Biochemist: The target is a DUF4224 domain-containing protein from Pseudomonadota: MFMTQQEVADLTGRSRASAQIRWLDDHRFGYVIGADGRPKVLRDVVLARLGASQQQKKEPRLRLTGS

The starting binder is a nanobody, numbered sequentially along its chain: EVQLLESGGGEVQPGGSLRLSCAASGFTGPPNIMSWYRQAPGKQREWVSTIFLSGSIYYAESVKGRFTISRDNAKNTLYLQMSSLRAEDTAVYYCAARDSYGYEAYYSYYDFFPYWGQGTLVTVKP

Predicted structure:
Amino acid sequence: MFMTQQEVADLTGRSRASAQIRWLDDHRFGYVIGADGRPKVLRDVVLARLGASQQQKKEPRLRLTGS
Amino acid sequence: EVQLLESGGGEVQPGGSLRLSCAASGFTGPPNIMSWYRQAPGKQREWVSTIFLSGSIYYAESVKGRFTISRDNAKNTLYLQMSSLRAEDTAVYYCAARDSYGYEAYYSYYDFFPYWGQGTLVTVKP
């Protein structure tokens, strides 16, 4: 299920499609471009990001060392 | 100086109700997205609910039908009305917010929410 256009505007804080796309790229969200040229974001992608935020502490670096 | 301050936590019997509040200060305007999270002892912090500035609302499946999120943009206050509370709802509840500027440094990438409160404890008695 894709987010509505208004939900994408709320997520990104942008109204223009090109600005939304730049925001989504910068924040590493997955999206596809619709026939209208606007980014389409699955609700599940956003929900997964919300869940990941609650599990991530304020870590300045990725956990690259397992040892 | 941005601050989020939760209140309204306490002890309640199963089936009871509580209303949590989160006062937001230091933002230049209403935050784009506000959320409630919770963390039970020994568990990871868990997403509960999110409200967008436009009024779109999302709930975790575990709280749907029992919790209602709302916001008062004039007072910059987020609410969580909890009802039909169960033992598994026992947790520290945290308020989180993302403002309209959205370009907070590294923390925008690794934490979707750059601003968090200190939490308010909700205990549902067995």
């Amino acid at each position: 299920m894709f987010m509505t256009q208004q939900e994408v505007a709320d997520l990104t804080g942008r109204s223009r499609a090109s600005a939304q796309i730049r925001w989504l790229d910068d924040h590493r969200f997955g999206y596809v471009i619709g026939a209208d040229g606007r980014p389409k974001v699955l609700r599940d992608v956003v929900l997964a990001r919300l869940g990941a935020s609650q599990q991530q502490k304020k870590e300045p670096r990725l956990r690259l060392t397992g040892s | 100086e941005v601050q989020l301050l939760e209140s309204g936590g306490g002890e309640v019997q199963p089936g009871g109700s509580l209303r949590l509040s989160c006062a937001a200060s230091g933002f230049t305007g209403p935050p784009n997205i506000m959320s409630w999270y919770r963390q039970a002892p020994g568990k990871q912090r868990e997403w509960v609910s999110t409200i967008f500035l436009s009024g779109s609302i999302y709930y975790a499946e575990s709280v749907k039908g029992r919790f209602t999120i709302s916001r008062d943009n004039a007072k910059n206050t987020l609410y969580l009305q909890m009802s039909s509370l169960r033992a598994e709802d026992t947790a520290v509840y945290y308020c989180a917010a993302r403002d309209s500027y959205g370009y907070e440094a590294y923390y925008s990438y690794y934490d979707f929410f750059p601003y968090w409160g200190q939490g308010t404890l909700v205990t549902v008695k067995p």

All structures and binding effects here are predictions, not measurements. Does G102Y bring about stronger binding than the starting design?

Structural biologist: Yes, stronger binding is predicted. In CDR3, G102 grazes target H27, while the tyrosine has no steady partner. The pose shifts, bringing binder Y37 against target S53 and letting binder R45 hydrogen-bond to target Q55, so the benefit may be indirect. This variant becomes the parent.

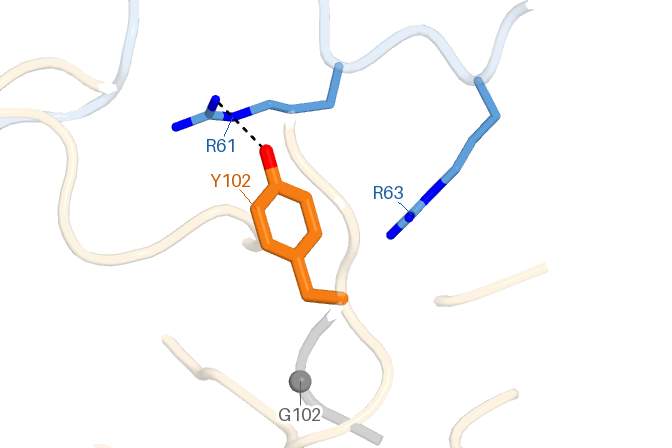
G102Y with target R61 and R63; the old side chain is gray, the new one orange and target residues blue. Here and below, any dashes link polar atoms that lie close in one sampled model; the description keeps to bonds found in a majority of the models.

Biochemist: Does N32K make it a weaker binder?

Structural biologist: Yes, predicted binding weakens. N32 in CDR1 hydrogen-bonds to the backbone of target D10. Lysine merely rests against D10, and the pose shifts, losing target Q55. A well-placed short amide apparently matters more here than an opposite charge.

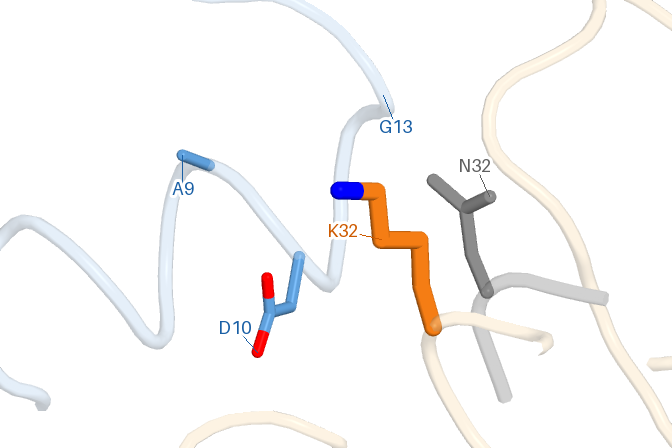
N32K beside target A9, D10 and G13.

Biochemist: Tell me whether the R98G, D111S, F112L variant gains or loses affinity.

Structural biologist: It loses a great deal of predicted affinity. In the parent's CDR3, R98 lies against target W23 and hydrogen-bonds to target H27, D111 meets target Q56, and F112 nestles among target L11, F29, R49 and L50. The variant has no reliable pose, and the mutations' effects cannot be separated.

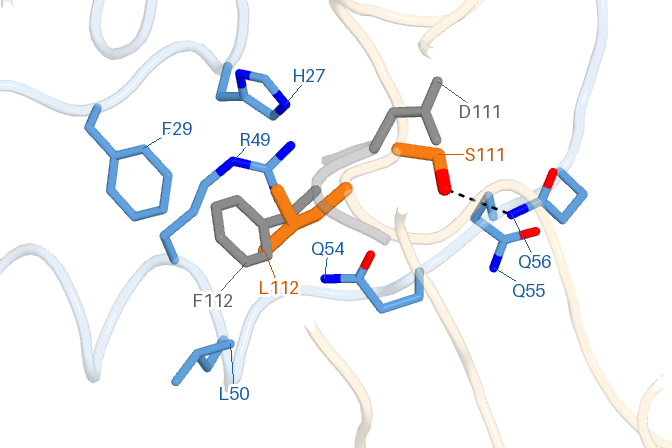
F112L and D111S with target F29, R49, L50 and Q56.

Biochemist: Do R98G, Y102N and D111S strengthen binding?

Structural biologist: No, modelled binding weakens. Glycine gives up target W23 and H27, position 102 still lacks a partner, and S111 only brushes target S53. Binder Y109 and Y110 also leave target A52 as the pose shifts. Losing the arginine is a plausible cause, though not isolated here.

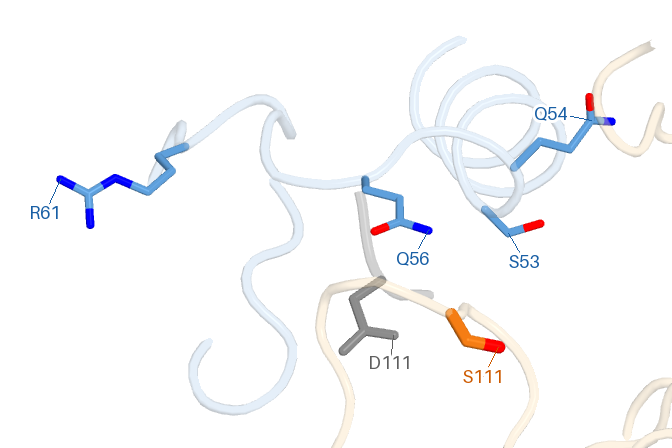
D111S with target S53, Q54 and Q56.

Biochemist: Do L53D, Y102D and Y115H make a weaker binder?

Structural biologist: Yes, it is predicted to be weaker. These positions have little contact to lose, but binder S54, S100 and F112 lose interactions with target Q6, R14 and L11, respectively. An aspartate at 53 might be repelled by nearby target D10.

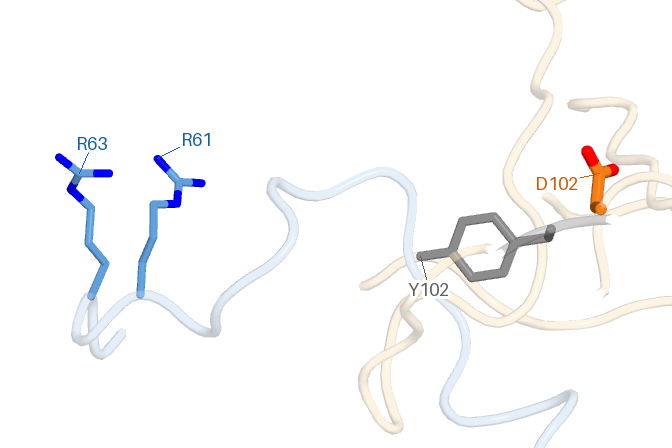
Y102D with target R61 and R63.

Biochemist: Does R98N alone gain or lose affinity?

Structural biologist: It loses heavily in the prediction. Asparagine holds neither target W23 nor H27, and the pose moves. It is polar, but probably too short to replace an arginine that lies along an aromatic ring while donating a hydrogen bond.

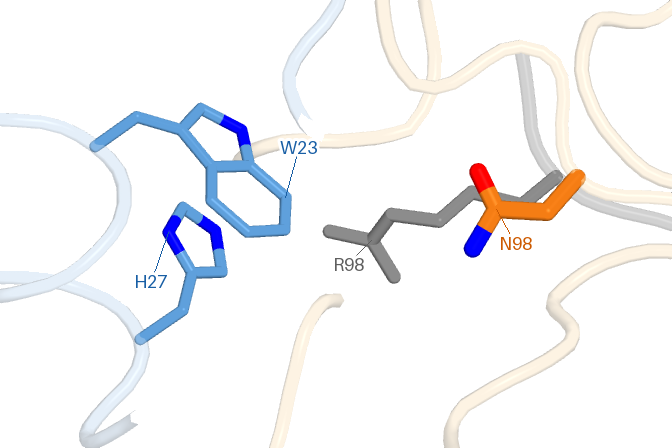
R98N with target W23 and H27.

Biochemist: Does E104P bring stronger binding?

Structural biologist: No, computed binding roughly matches the parent's. In CDR3, a hydrogen bond to target H27 gives way to proline packing against it, while binder Y107 loses that histidine in a shifted pose. The changes may balance out, and the parent keeps E104.

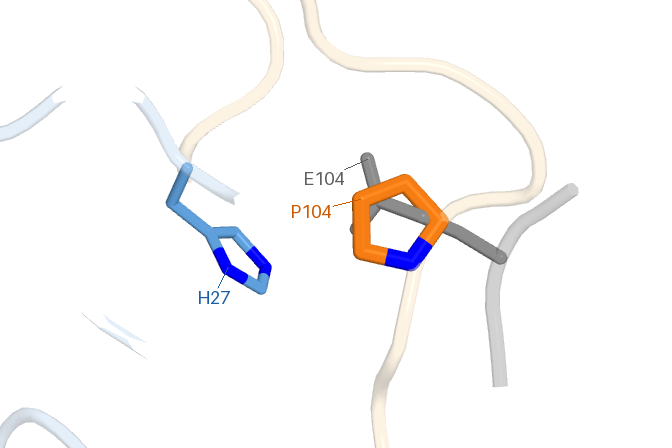
E104P beside target H27, with the old binder laid onto the new pose.

Biochemist: Do T50F, Y102E and Y115D weaken binding?

Structural biologist: Yes, predicted binding is far weaker, with no dependable pose. T50 in CDR2 sits against target L50, whereas the other positions hardly engage. Phenylalanine may be too bulky for that spot, though the added negative charges could also contribute.

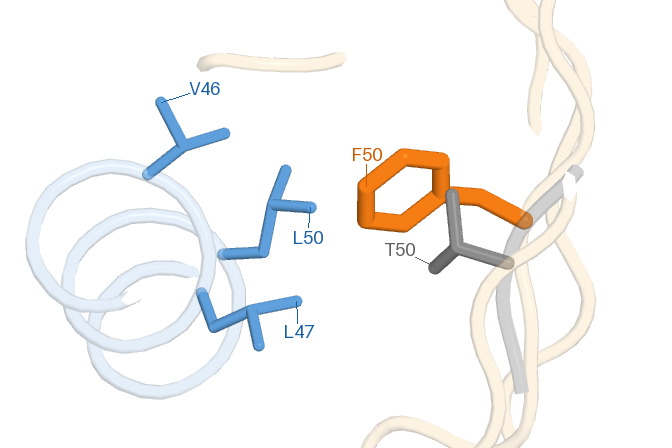
T50F with target V46, L47 and L50.

Biochemist: Tell me whether F52K gains or loses affinity.

Structural biologist: Its expected affinity falls sharply. F52 in CDR2 covers target M3, D10 and L11, and with lysine no convincing pose emerges. Despite the nearby acid, this patch seems to need a broad nonpolar face that a flexible, charged chain cannot supply.

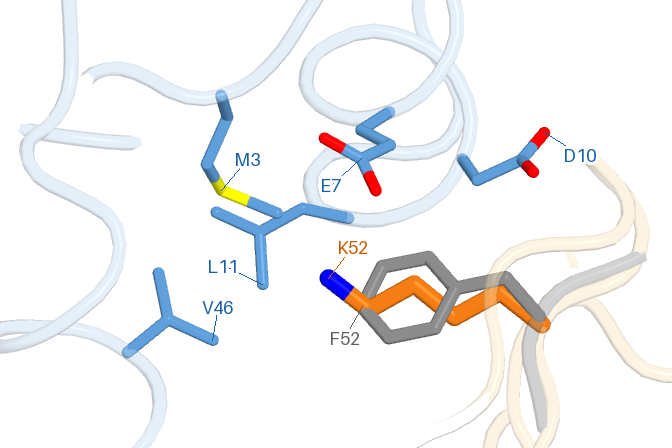
F52K laid onto the parent's pose, with target M3, D10 and L11.

Biochemist: Do F52H, Y58D and Y109L improve binding?

Structural biologist: No, modelled binding is much weaker, and the pose is uncertain. Besides altering F52, this removes Y58, which hydrogen-bonds to target E7 and R43 and leans on target L47. Aspartate is shorter and could repel E7. Binder Y109, against target R49 and A52, also goes, so no single mutation can be blamed.

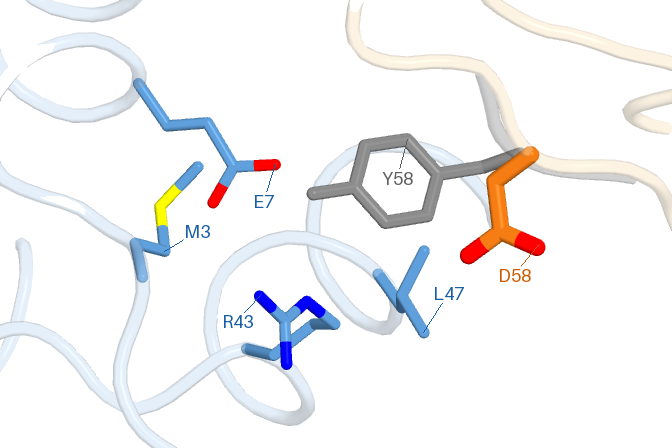
Y58D laid onto the parent's pose, with target E7, R43 and L47.

Biochemist: Do T50G, S56H and Y107G make a weaker binder?

Structural biologist: Yes, the prediction is weaker. G50 loses target L50, and G107 trades target H27 for a glancing contact with target R28. H56 hydrogen-bonds to target T4 instead of E7, and binder Y58 loses its bond to target R43. Binder Y103 and E104 make new contacts with H27, apparently too little compensation.

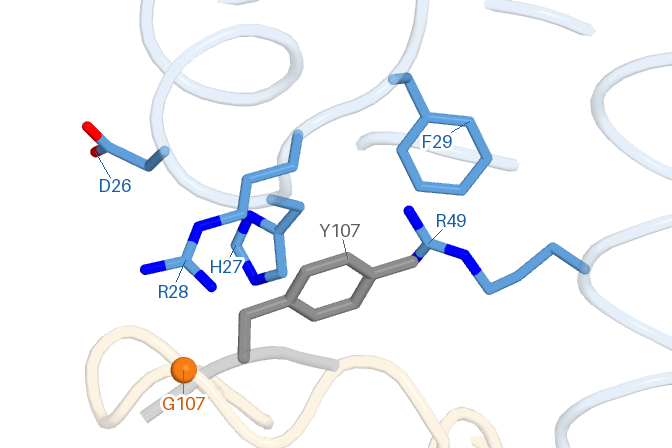
Y107G with target H27, R28 and F29.

Biochemist: Does D111R gain or lose affinity?

Structural biologist: Neither; predicted affinity is about the same, so the parent stays. Arginine rests against target Q56 as aspartate does, suggesting that charge matters little here.

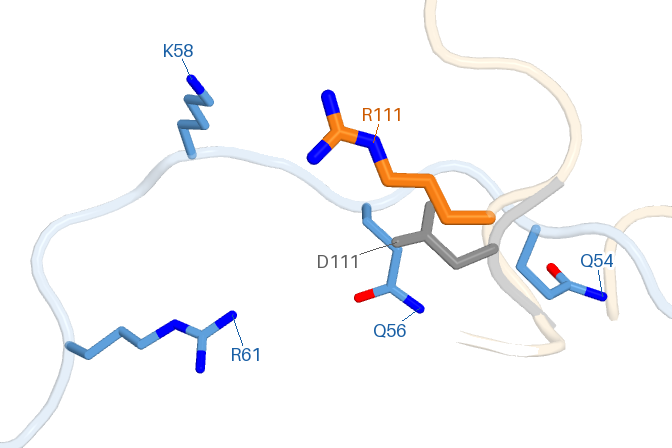
D111R with target Q54, Q56 and K58.

Biochemist: Does R98A bring stronger binding?

Structural biologist: No, computed binding weakens greatly, leaving no trustworthy pose. A methyl group can neither cover target W23 as arginine does nor hydrogen-bond to target H27. Together with R98N, this points to R98 as an anchor.

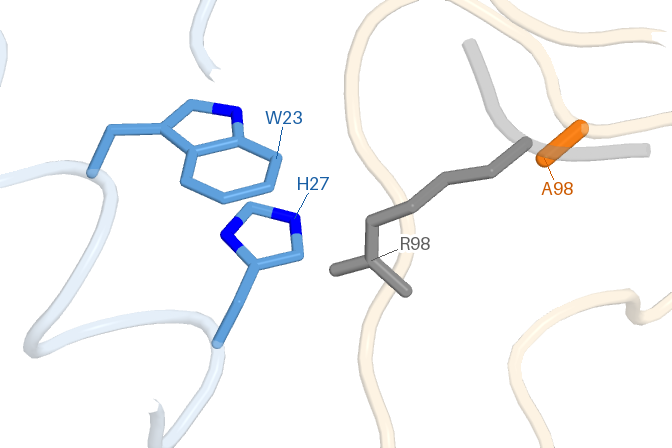
R98A with target W23 and H27.

Biochemist: Does D111E weaken binding?

Structural biologist: No, predicted binding is essentially unchanged. Glutamate leaves target Q56 and only skims target Q54, so the Q56 contact looks dispensable. The parent still carries only G102Y.

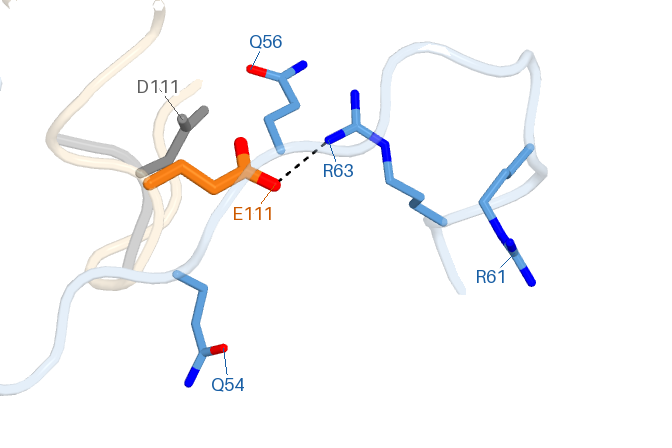
D111E with target Q54 and Q56.

Biochemist: Tell me whether the I33L, Y109P, F112L variant gains or loses affinity.

Structural biologist: It gains a great deal of predicted affinity and becomes the parent. L33 in CDR1 keeps target L11 and adds target D10. Where Y109 lies against target R49 and A52, proline meets target R28 and hydrogen-bonds through its backbone to R49. L112 keeps target F29, R49 and L50 but releases L11.

The pose shifts, bringing binder W47, Y103 and Y110 onto target G51, H27 and R28, respectively, while framework contacts with target S53 and Q55 disappear. Proline may steady CDR3 in a favorable shape, but the credit belongs to the set.

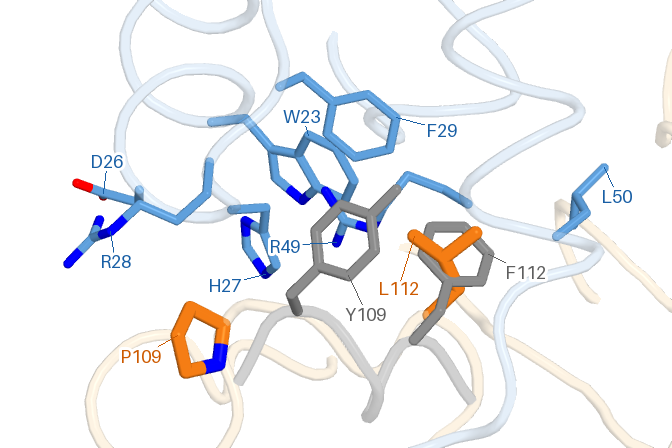
F112L and Y109P with target R28, F29, R49 and L50.

Biochemist: Do F52R, Y58V and L112W give stronger binding than this parent?

Structural biologist: No, far weaker binding is predicted, without a reliable pose. The variant removes F52's ring from target M3, E7 and D10, and valine cannot reproduce Y58's hydrogen bonds to target E7 and R43. Tryptophan might also crowd the site at target F29 and L50.

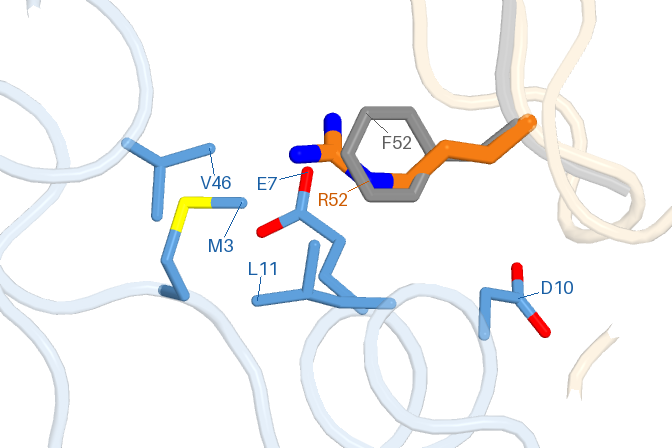
F52R laid onto the parent's pose, with target M3, E7 and D10.

Biochemist: Do S35N, L53V and Y103R make a weaker binder?

Structural biologist: No, modelled binding is about level, and the parent stays. Position 35 still grazes target L50, and V53 settles against target D10. Y103's packing against target W23, D26 and H27 and its bond to D26 give way to an arginine near the like-charged target R14. Gains elsewhere, including binder S54 bonding to target Q6, may offset that.

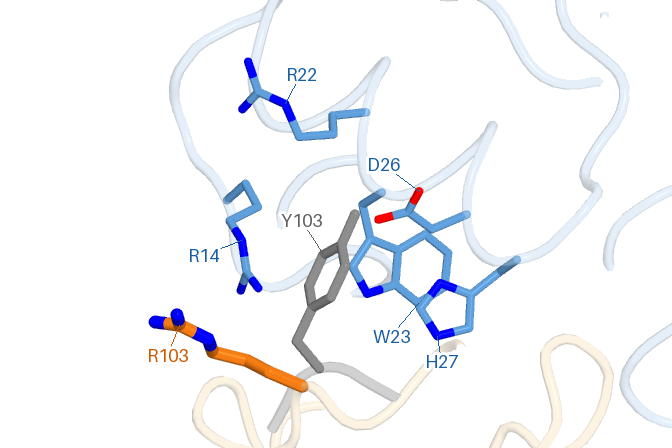
Y103R with target R14, W23, D26 and H27.

Biochemist: Does the N32Y, L33Y, D111N variant gain or lose affinity?

Structural biologist: It loses predicted affinity. Y32 touches target G13 instead of bonding to target D10's backbone. Y33 gains a bond to target L11's backbone but leaves D10, and position 111 remains marginal. Binder F52 loses target M3 and E7, so the larger CDR1 rings may disturb CDR2's fit.

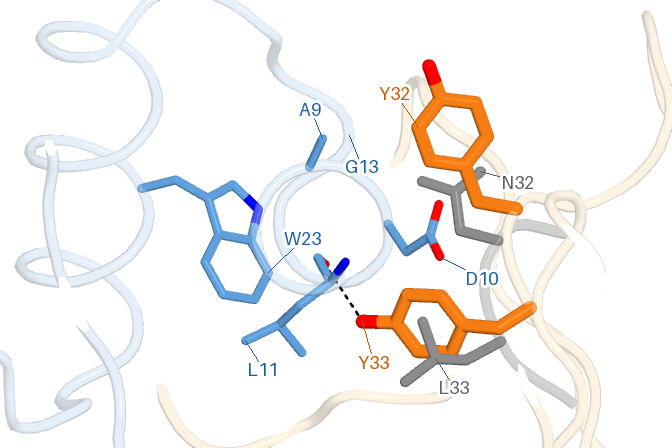
L33Y and N32Y with target D10, L11 and G13.

Biochemist: Which design comes out best?

Structural biologist: The one carrying I33L, G102Y, Y109P and F112L, with a confidently modelled interface and far stronger predicted binding than the start: EVQLLESGGGEVQPGGSLRLSCAASGFTGPPNLMSWYRQAPGKQREWVSTIFLSGSIYYAESVKGRFTISRDNAKNTLYLQMSSLRAEDTAVYYCAARDSYYYEAYYSPYDLFPYWGQGTLVTVKP

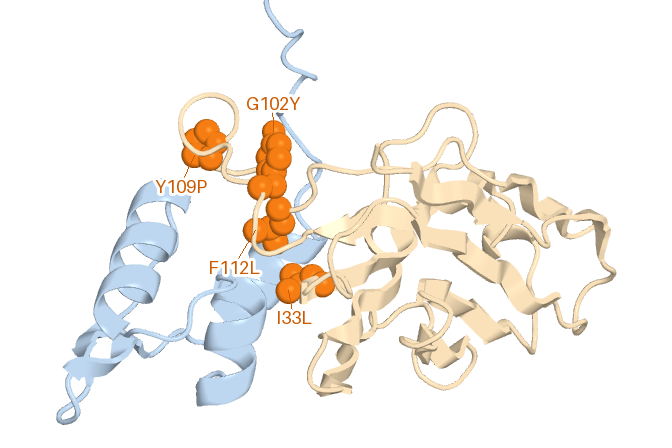
The final complex, with the target pale blue, the binder pale orange and side chains that differ from the start as orange spheres.

Biochemist: What does this target want from a binder?

Structural biologist: The predictions favor a long arginine at 98 against target W23 and a nonpolar ring at 52 over target M3, E7 and D10. Around those acids, they favor neutral hydrogen-bonding residues: binder N32, S54, S56 and Y58. Binder W47, T50, L112 and F113 surround target L50 with largely nonpolar surface. Leucines at 33 and 112 with proline at 109 are favored as a set, and tyrosine at 102 helps without a clear contact.

Position 111 tolerates either charge. The predictions argue against shortening R98 or placing lysine at 32 or 52. Less certainly, since those mutations come in groups, they discourage replacing Y58, putting glycine or phenylalanine at 50, or adding bulky rings at 32 and 33.